# Fitting a helical minibinder to a mixed surface on a ParB/Sulfiredoxin domain

## The chemical problem

The target was a bacterial ParB/Sulfiredoxin domain-containing protein, and the binder was a small helical protein of 93 residues. All structures and outcomes described here were computed, not measured, and real binding may differ.

Target sequence: MRERIEKEKKMPKIPQIIKDVGFDFHWSEEKVWKLEVAITEMDIRELLWHFDVPFLDAKGERYNLTPREMMEHPDEHPEEHTRTLNADMRYPLDIMENKGRWLMLDGLHRLMKAYLNAEKSVRVRIIPRERIPEIVQ

Starting binder sequence: SPEVEEARRELERILGRHGVNNAAVNVLERLGSAEAFRRFVETVRRYKDDLPALKAALFELFRELGRSDLFLSAYYMVKRALEEEAAEEAAAQ

In silico complex, binder last:
Amino acid sequence: MRERIEKEKKMPKIPQIIKDVGFDFHWSEEKVWKLEVAITEMDIRELLWHFDVPFLDAKGERYNLTPREMMEHPDEHPEEHTRTLNADMRYPLDIMENKGRWLMLDGLHRLMKAYLNAEKSVRVRIIPRERIPEIVQ
Amino acid sequence: SPEVEEARRELERILGRHGVNNAAVNVLERLGSAEAFRRFVETVRRYKDDLPALKAALFELFRELGRSDLFLSAYYMVKRALEEEAAEEAAAQ
């Protein structure tokens, strides 16, 4: 019998800062998109704190690249840079209050694109915390 | 605003007909002063052929203006304009 040894999948370690700021549940972006929530405008400055948290991936590792570092050095991070430039601005950002801040459920690359375009505000959907049971997976 | 439009036209002269887009207008409007417009335009004019020098000069300019929040937007706008102009010139040959 020719046995292929499956390598142990590399389990990404989630940095403490991600755990500190993050949601305490897992959610489906598709379920969030199906919600009917009003679109509003939000000053982009309310969301820029995301840029200093390592939400992005680099060098085959998850959660080890900040949006700020990627945007400052795009040639070093071509995959994330391309995703940012290709973000579809037709769709509003999905956010939820968490621990005193607006935390992204979906749209980080759209946020970065808006920032790079020098936009003062972004279109958001503010998902109430009461809707968590509808979006968990 | 007449001052934003004049700066936009100067950038178009420097960067080519595709060199000014919504991001350029946004940066100029957020800068908000004729002096800042002039310094931005002159920095682009001086360094457009040396992208690393342009990046450094724009970083310092926006830091001096107290608008470091606009540096990446400004740099990306100019860099993309230069890349689009170069691509158009190559396609025409």
């Amino acid at each position: 019998m020719r046995e292929r040894i499956e390598k142990e999948k590399k389990m990404p370690k989630i940095p403490q800062i991600i755990k500190d700021v993050g949601f305490d549940f897992h959610w489906s972006e598709e379920k969030v998109w199906k919600l009917e929530v009003a679109i509003t405008e939000m000053d982009i400055r309310e969301l820029l704190w995301h840029f200093d948290v390592p939400f992005l991936d680099a060098k085959g590792e998850r959660y080890n690249l900040t949006p700020r570092e990627m945007m400052e050095h795009p040639d070093e991070h071509p995959e994330e840079h391309t995703r940012t430039l290709n973000a579809d601005m037709r769709y509003p950002l999905d956010i939820m209050e968490n621990k005193g801040r607006w935390l992204m459920l979906d749209g980080l690359h759209r946020l970065m694109k808006a920032y790079l375009n020098a936009e003062k505000s972004v279109r958001v959907r503010i998902i109430p915390r009461e809707r968590i049971p509808e979006i968990v997976q | 605003s007449p001052e934003v439009e004049e700066a936009r036209r100067e950038l178009e002269r420097i960067l080519g007909r595709h060199g000014v887009n919504n991001a350029a207008v946004n940066v100029l409007e957020r800068l908000g002063s004729a002096e800042a417009f002039r310094r931005f335009v002159e920095t682009v004019r001086r360094y457009k052929d040396d992208l690393p020098a342009l990046k450094a000069a724009l970083f310092e300019l926006f830091r001096e203006l107290g608008r470091s929040d606009l540096f990446l937007s400004a740099y990306y706008m100019v860099k993309r304009a230069l890349e689009e102009e170069a691509a158009e010139e190559a396609a025409a040959q």

The site on the target was chemically mixed. Greasy side chains (I44, L48, M71, L85, L116) lay among basic ones (R45, R68, K120) and acidic ones (E72, D75, E119). Beside them, a helix ending near N117 ran into a loop at A118, E119 and K120, where backbone groups were open to hydrogen bonding. A binder therefore had to cover oil, match charge and satisfy exposed backbone within one small footprint.

The starting binder met this surface mainly with its helices 2 and 5. From helix 2, A23, N26 and R30 reached target residues N117 to K120. From helix 5, D69, L72, S73 and Y76 covered the stretch from target M71 to H81 and the segment from Y115 to A118. K55, on helix 4, bonded to the backbone of target E72. This design was the first incumbent, and each round tested one or two swaps on the incumbent of the moment.

## 1. Round 1: A24L

The swap replaced a small alanine on binder helix 2 with a larger, greasier leucine. A24 had no steady contact with the target, although its neighbor A23 did. Predicted affinity fell sharply, and the incumbent stayed. The model no longer placed the two chains together with confidence, so no new contacts could be read. Leucine's added bulk may have disturbed the helix or its surroundings, but the contacts do not explain the loss.

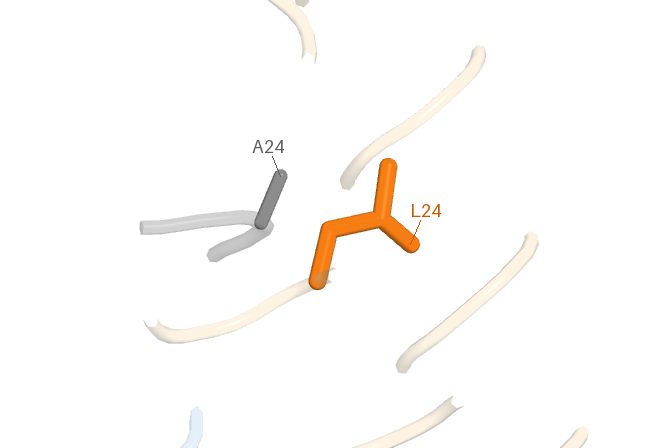
Close-up of A24L, with the old side chain in gray and the new one in orange; no target residue, which would be blue, is close enough to be drawn. These views use one predicted model apiece and draw its polar contacts as dashes; only those that persist from model to model count as bonds in the text.

## 2. Round 2: Y76V

Y76, on binder helix 5, hydrogen-bonded to the backbone of target M71 and lay against target M71, P74, H81 and L116. Valine took its place. The swap is computed to be strongly unfavorable, and Y76 was kept. The docked arrangement became uncertain. Valine has neither the aromatic ring nor the hydroxyl of tyrosine, so it probably could not replace either kind of contact.

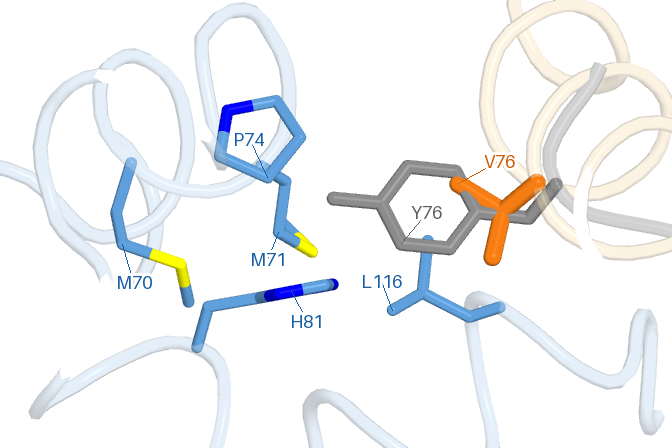
Close-up of Y76V, laid onto the earlier design's pose, with target residues M70, M71, P74, H81 and L116.

## 3. Round 3: Y76V+R80T

This round paired the same valine with a second swap one helical turn further along. Y76 had the contacts described above, while R80 only grazed target L85. Predicted affinity again dropped a long way, and neither swap was carried forward. No reliable placement emerged. Y76V had already failed alone, so the loss of the tyrosine ring may account for much of this, and the share due to R80T cannot be separated.

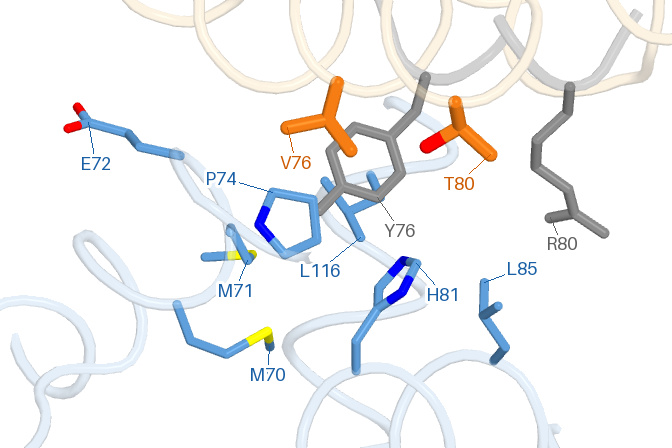
Close-up of Y76V+R80T, with target residues M70, M71, E72, P74, H81, L85 and L116.

## 4. Round 4: S73K

The side chain of S73, on binder helix 5, hydrogen-bonded to the backbone of target Y115 and L116 and sat against target L116 and A118. Lysine made this position long and positively charged. The result was a large predicted loss, and the incumbent stood. The model could not settle on a docked pose. A likely reason is size: serine is small, and lysine needs much more room at a close contact.

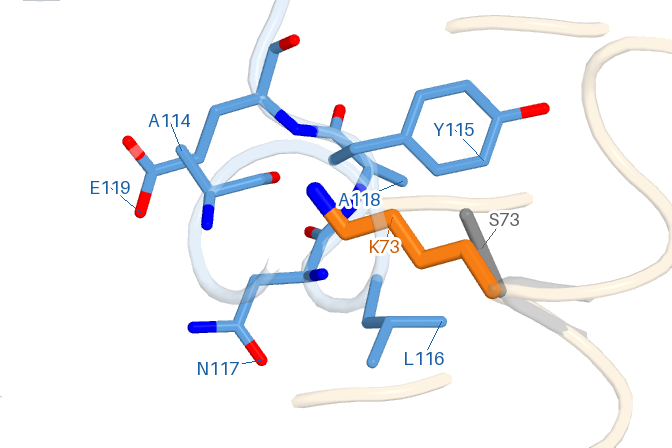
Close-up of S73K, laid onto the earlier design's pose, with target residues A114, Y115, L116, N117, A118 and E119.

## 5. Round 5: R30F+S73L

Two polar residues were exchanged for greasy ones. On helix 2, R30 hydrogen-bonded to the backbone of target A118 and packed against A118 and K120; on helix 5, S73 bonded to the backbone of Y115 and L116. Together the swaps are computed to be very unfavorable, and both were dropped. Confidence in the complex was lost. Neither phenylalanine nor leucine has a side chain that can hydrogen-bond, which probably left target backbone groups unsatisfied, though the two effects cannot be divided.

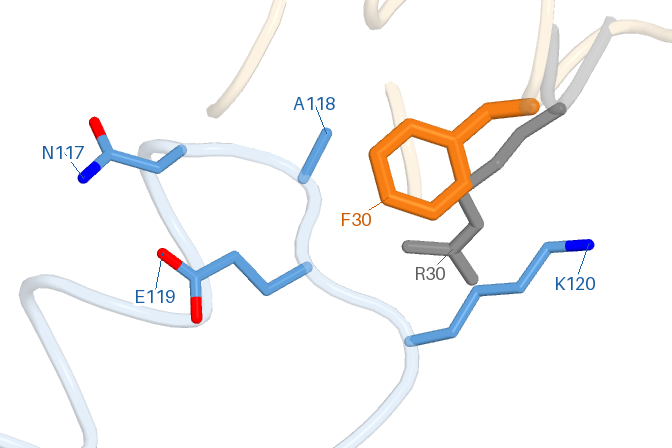
Close-up of R30F, laid onto the earlier design's pose, with target residues N117, A118, E119 and K120.

## 6. Round 6: Y76Q

Position 76 was tested again, this time with a polar side chain. Y76 still bonded to the backbone of target M71 and covered M71, P74, H81 and L116. Glutamine can hydrogen-bond but has no ring. Predicted affinity fell sharply once more, leaving tyrosine in place. No dependable contacts could be read for Q76. Hydrogen-bonding ability alone was evidently not enough in the model, which suggests that the aromatic surface mattered.

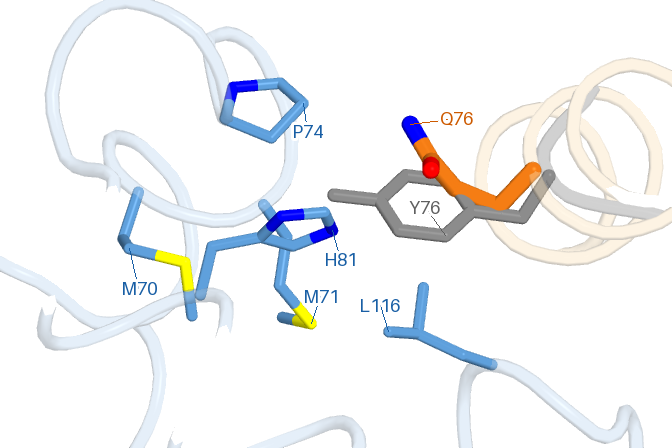
Close-up of Y76Q, laid onto the earlier design's pose, with target residues M70, M71, P74, H81 and L116.

## 7. Round 7: S73I+Y76N

Both swaps fell on the face of helix 5 that met the target. S73 bonded to the backbone of target Y115 and L116, and Y76 to that of M71, with Y76 also covering P74, H81 and L116. The pair is computed to be strongly unfavorable, and the incumbent was unchanged. The modelled interface did not hold. Isoleucine is bulkier than serine and cannot hydrogen-bond through its side chain, while asparagine lacks tyrosine's ring; either could have contributed.

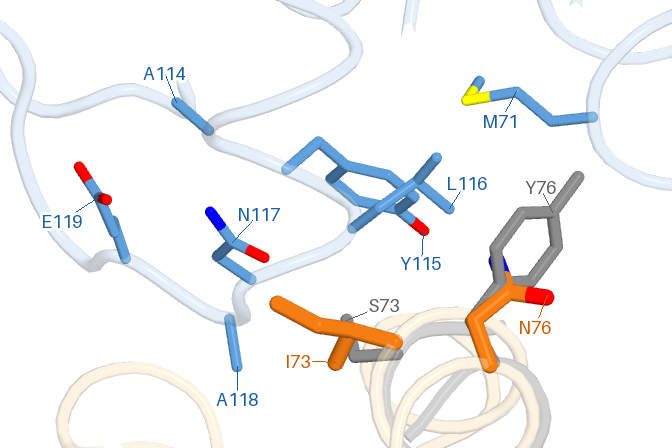
Close-up of S73I+Y76N, laid onto the earlier design's pose, with target residues M71, A114, Y115, L116, N117, A118 and E119.

## 8. Round 8: R30K+E60R

R30 bonded to the backbone of target A118 and packed against A118 and K120. E60, on binder helix 4, had no steady contact with the target. The first swap kept a positive charge, and the second reversed a negative one. Predicted affinity fell by a large margin, so R30 and E60 both remained. The pose was again unreliable. Lysine offers fewer hydrogen-bonding groups than arginine, which may have weakened the hold on the loop, but the charge reversal at 60 could equally be to blame.

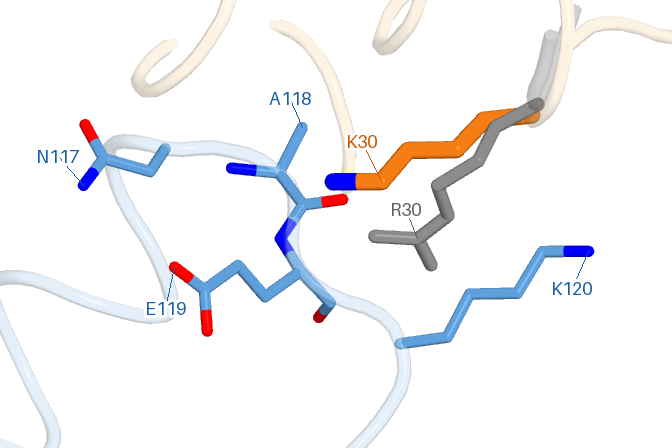
Close-up of R30K, laid onto the earlier design's pose, with target residues N117, A118, E119 and K120.

## 9. Round 9: M77N

M77 sat on binder helix 5 beside Y76 but had no steady contact with the target. Asparagine exchanged its flexible, greasy side chain for a compact polar one. Predicted affinity rose, and M77N was carried forward in a new incumbent. N77 hydrogen-bonded to the backbone of target L116, a bond methionine's side chain could not readily supply, and this is the likeliest source of the gain. Nearby, D69 now packed against target R45 and L72 against R68. There were costs too: R30 and S73 no longer packed on A118, K55 lost its bond to the backbone of E72, and R67 came near the like-charged R45.

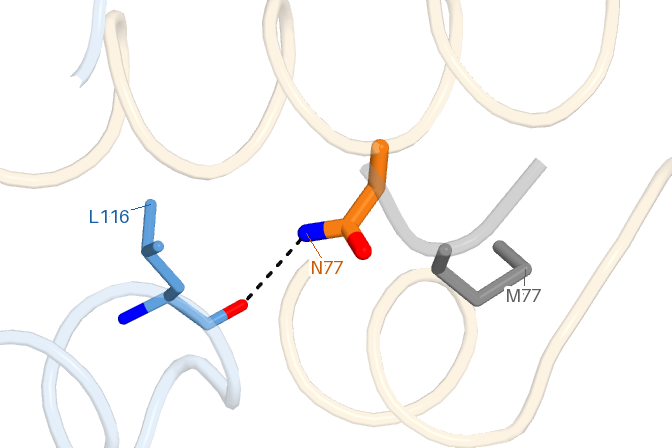
Close-up of M77N, with target residue L116.

## 10. Round 10: D69E

In the new incumbent, D69 on helix 5 packed against target R45, while its own backbone hydrogen-bonded to target Y115. Glutamate kept the negative charge and added length. Even so, the swap is computed to be strongly unfavorable, and aspartate stayed. No trustworthy pose remained. Since the charge was unchanged, the longer side chain was probably the difficulty.

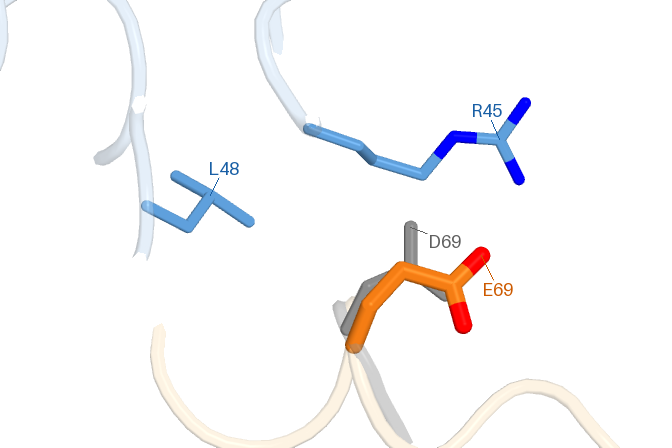
Close-up of D69E, laid onto the earlier design's pose, with target residues R45 and L48.

## 11. Round 11: S73W

By now S73 bonded to target Y115 through its backbone and to the backbone of Y115 and L116 through its side chain, and it packed against Y115. Tryptophan, the largest natural side chain, replaced it. Predicted affinity collapsed, and the serine was retained. The chains could not be docked with confidence. So large a group probably did not fit where serine had sat close to the target.

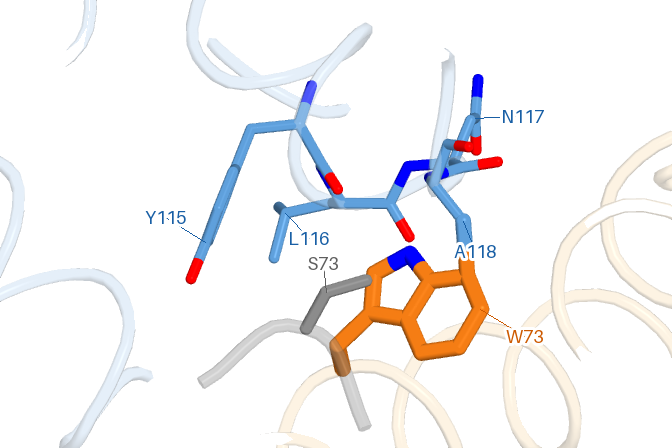
Close-up of S73W, with target residues Y115, L116, N117 and A118.

## 12. Round 12: L72V+S73Y

L72 packed against target R68, M71, E72 and Y115, and its backbone bonded to Y115. S73 had the contacts given in the previous round. The first swap trimmed a greasy side chain, and the second enlarged a small polar one. Together they brought a large predicted loss, and neither was adopted. The model gave no firm interface. Tyrosine's bulk at position 73 is a plausible cause, since other large residues had fared badly there, but the effect of L72V stays unresolved.

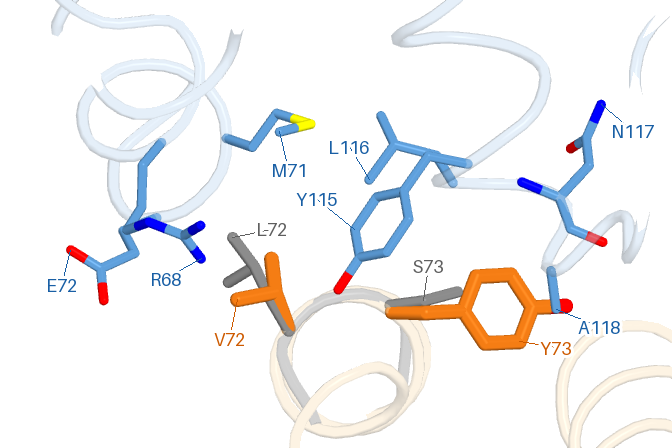
Close-up of L72V+S73Y, laid onto the earlier design's pose, with target residues R68, M71, E72, Y115, L116, N117 and A118.

## 13. Round 13: L72F

This swap tested position 72 alone. Leucine's contacts with target R68, M71, E72 and Y115 were intact in the incumbent, and phenylalanine offered a larger, aromatic side chain in exchange. The change is computed to be very unfavorable, so L72 was kept. The predicted complex lost its definition. Phenylalanine is also greasy, which points to its size or flat shape, not its polarity, as the likely problem.

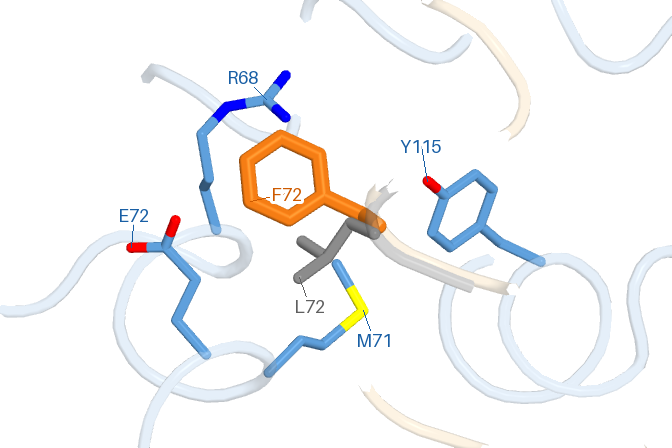
Close-up of L72F, laid onto the earlier design's pose, with target residues R68, M71, E72 and Y115.

## 14. Round 14: F37Q

F37, on binder helix 3, was away from the interface and had no steady contact with the target. Glutamine made the position polar. Predicted affinity rose sharply, and F37Q joined M77N in the incumbent. Q37 did not touch the target either. Elsewhere, D69 now formed a salt bridge with target R45 in place of its earlier packing, and R30 packed against E119. How a distant swap led to these changes cannot be told from the contacts.

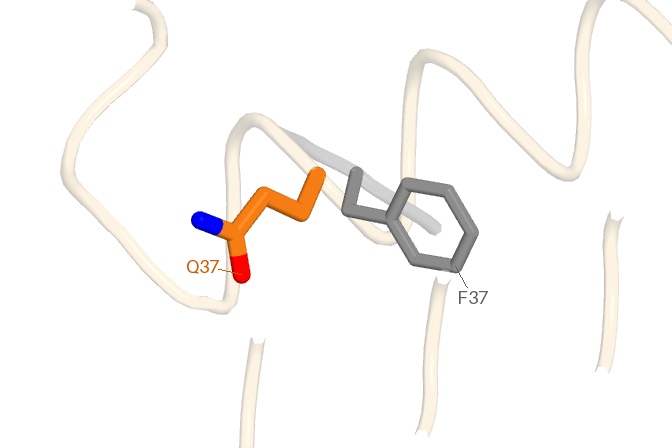
Close-up of F37Q; no target residue is close enough to be drawn.

## 15. Round 15: A24L+D49G

The leucine of Round 1 returned, now in a different background and with a partner. Neither A24, on helix 2, nor D49, in a binder loop, had a steady contact with the target. Predicted affinity rose, and both swaps entered the incumbent. L24 and G49 remained clear of the target, while D69 again packed against R45. A24L had failed alone in the starting design, so either D49G or the changed background may have made it tolerable; the contacts do not say which.

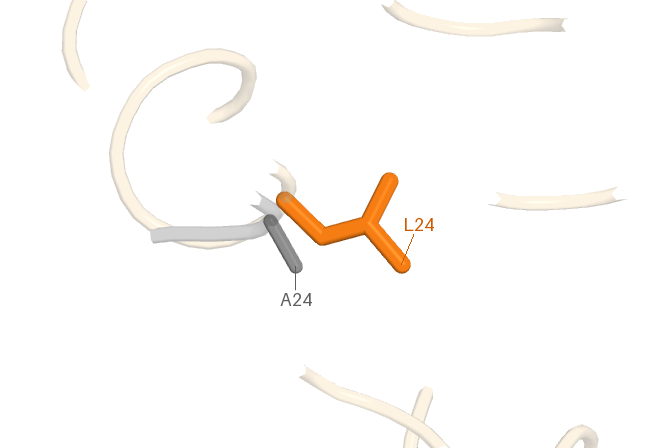
Close-up of A24L; no target residue is close enough to be drawn.

## 16. Round 16: N77M

This swap reversed the change of Round 9 within the current incumbent. N77 hydrogen-bonded to the backbone of target L116, and methionine would give that up. The reversal is computed to be strongly unfavorable, and asparagine stayed. M77 only brushed target L116 and N117. D69 no longer packed against R45, and L72 lost its backbone bond to Y115. The missing polar bond at 77 is the simplest explanation, and it agrees with the earlier gain.

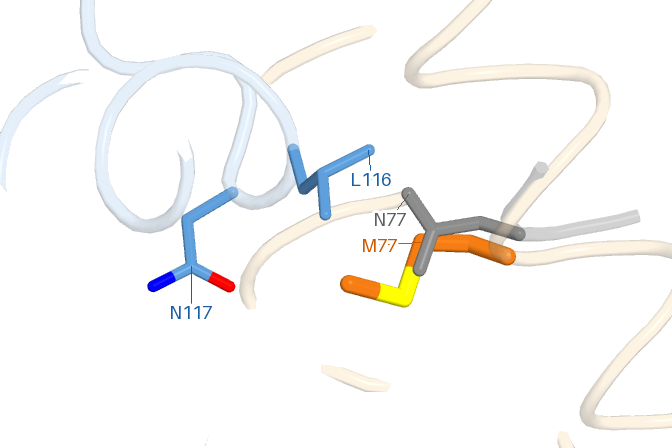
Close-up of N77M, with target residues L116 and N117.

## 17. Round 17: R80E

R80, on binder helix 5, made only a glancing contact with target H81. Glutamate reversed its charge. Predicted affinity fell far, and the arginine was kept. No credible pose was left to examine. The reversed charge may have been poorly tolerated, but so slight a contact does not explain so large a loss.

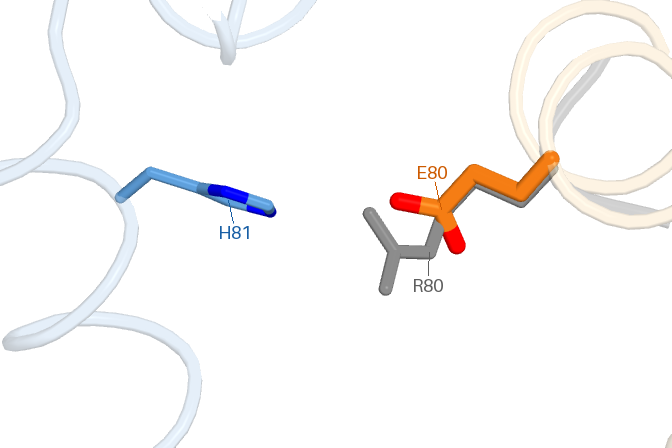
Close-up of R80E, laid onto the earlier design's pose, with target residue H81.

## 18. Round 18: R30K+R80H

R30 now bonded to the backbone of both target A118 and E119 and packed against K120, while R80 still only grazed H81. Lysine kept the charge at 30, and histidine weakened it at 80. The pair brought another steep predicted decline, and both arginines remained. The docked arrangement was lost. Lysine's poorer hydrogen-bonding capacity could again have mattered at the loop, though R80H may share the blame.

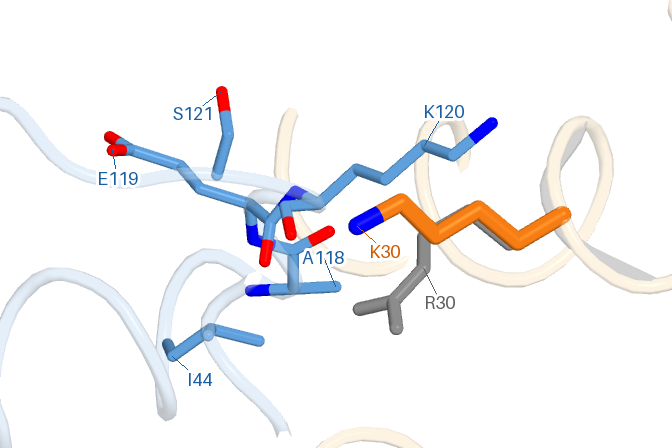
Close-up of R30K, laid onto the earlier design's pose, with target residues I44, A118, E119, K120 and S121.

## 19. Round 19: A23T

A23, on binder helix 2, packed directly against target N117. Threonine was larger and added a hydroxyl. The swap is computed to be highly unfavorable, and alanine kept its place. The model offered no settled interface. The extra bulk probably crowded a contact that suited a very small side chain.

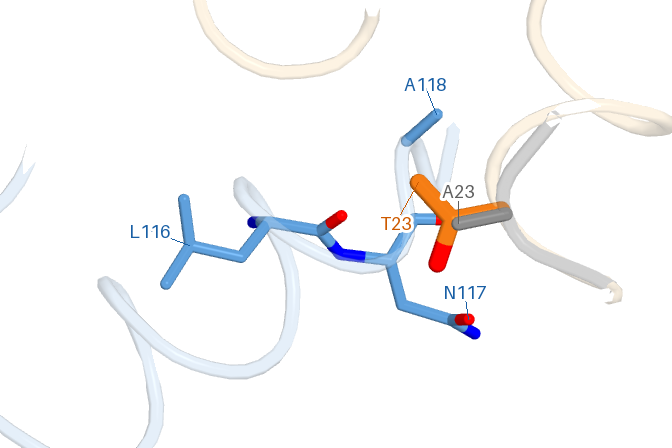
Close-up of A23T, laid onto the earlier design's pose, with target residues L116, N117 and A118.

## The best design

The overall best was the incumbent from Round 15, which carried M77N, F37Q, A24L and D49G. Its predicted affinity was far above that of the starting binder, and its modelled interface was confident.

Final binder sequence: SPEVEEARRELERILGRHGVNNALVNVLERLGSAEAQRRFVETVRRYKGDLPALKAALFELFRELGRSDLFLSAYYNVKRALEEEAAEEAAAQ

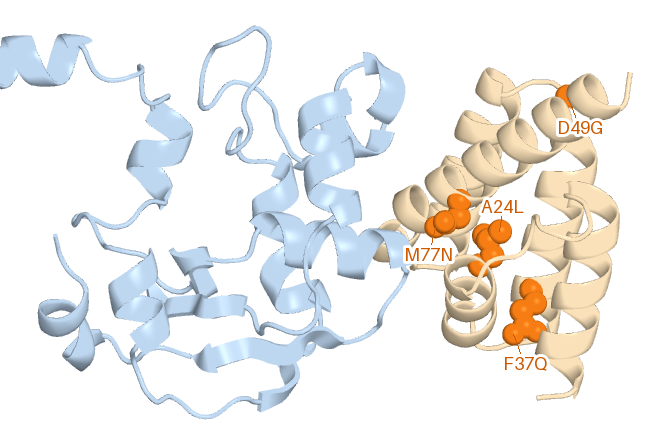
The whole final complex, with the target in pale blue, the binder in pale orange and the side chains that differ from the start as orange spheres.

## What this target wants from a binder

The predictions favor a binder that keeps small and polar groups close to the target's backbone from Y115 to E119. At position 73, serine bonded to that backbone, and every larger replacement was predicted to fare far worse, although only lysine and tryptophan were tested alone. At 77, asparagine was favored over methionine in both directions of the swap. At 23, alanine suited the contact with target N117 better than threonine. N26 also bonded to the backbone of N117, but it was never varied.

Arginine at 30 is the favored partner for the loop at A118 and E119. Lysine and phenylalanine both failed there, but always alongside another swap, so this preference is less certain.

For the greasier part of the site, the predictions favor tyrosine at 76, where it covered target P74, H81 and L116; valine and glutamine each failed alone. Leucine at 72 suited target R68, M71, E72 and Y115 better than phenylalanine did, while valine was tested only in a pair. Charge should be matched with attention to length: aspartate at 69, near target R45, was favored over glutamate. In the final model, K55 and K79 paired with target E72 and D75, though neither was tested. R67 near R45 and E83 near D75 placed like charges together and remain possible weak points.

The predictions advise against bulk at 23 and 73, loss of the ring at 76 and a negative charge at 80. They also show that positions away from the interface can matter, as F37Q did, for reasons the contacts do not reveal.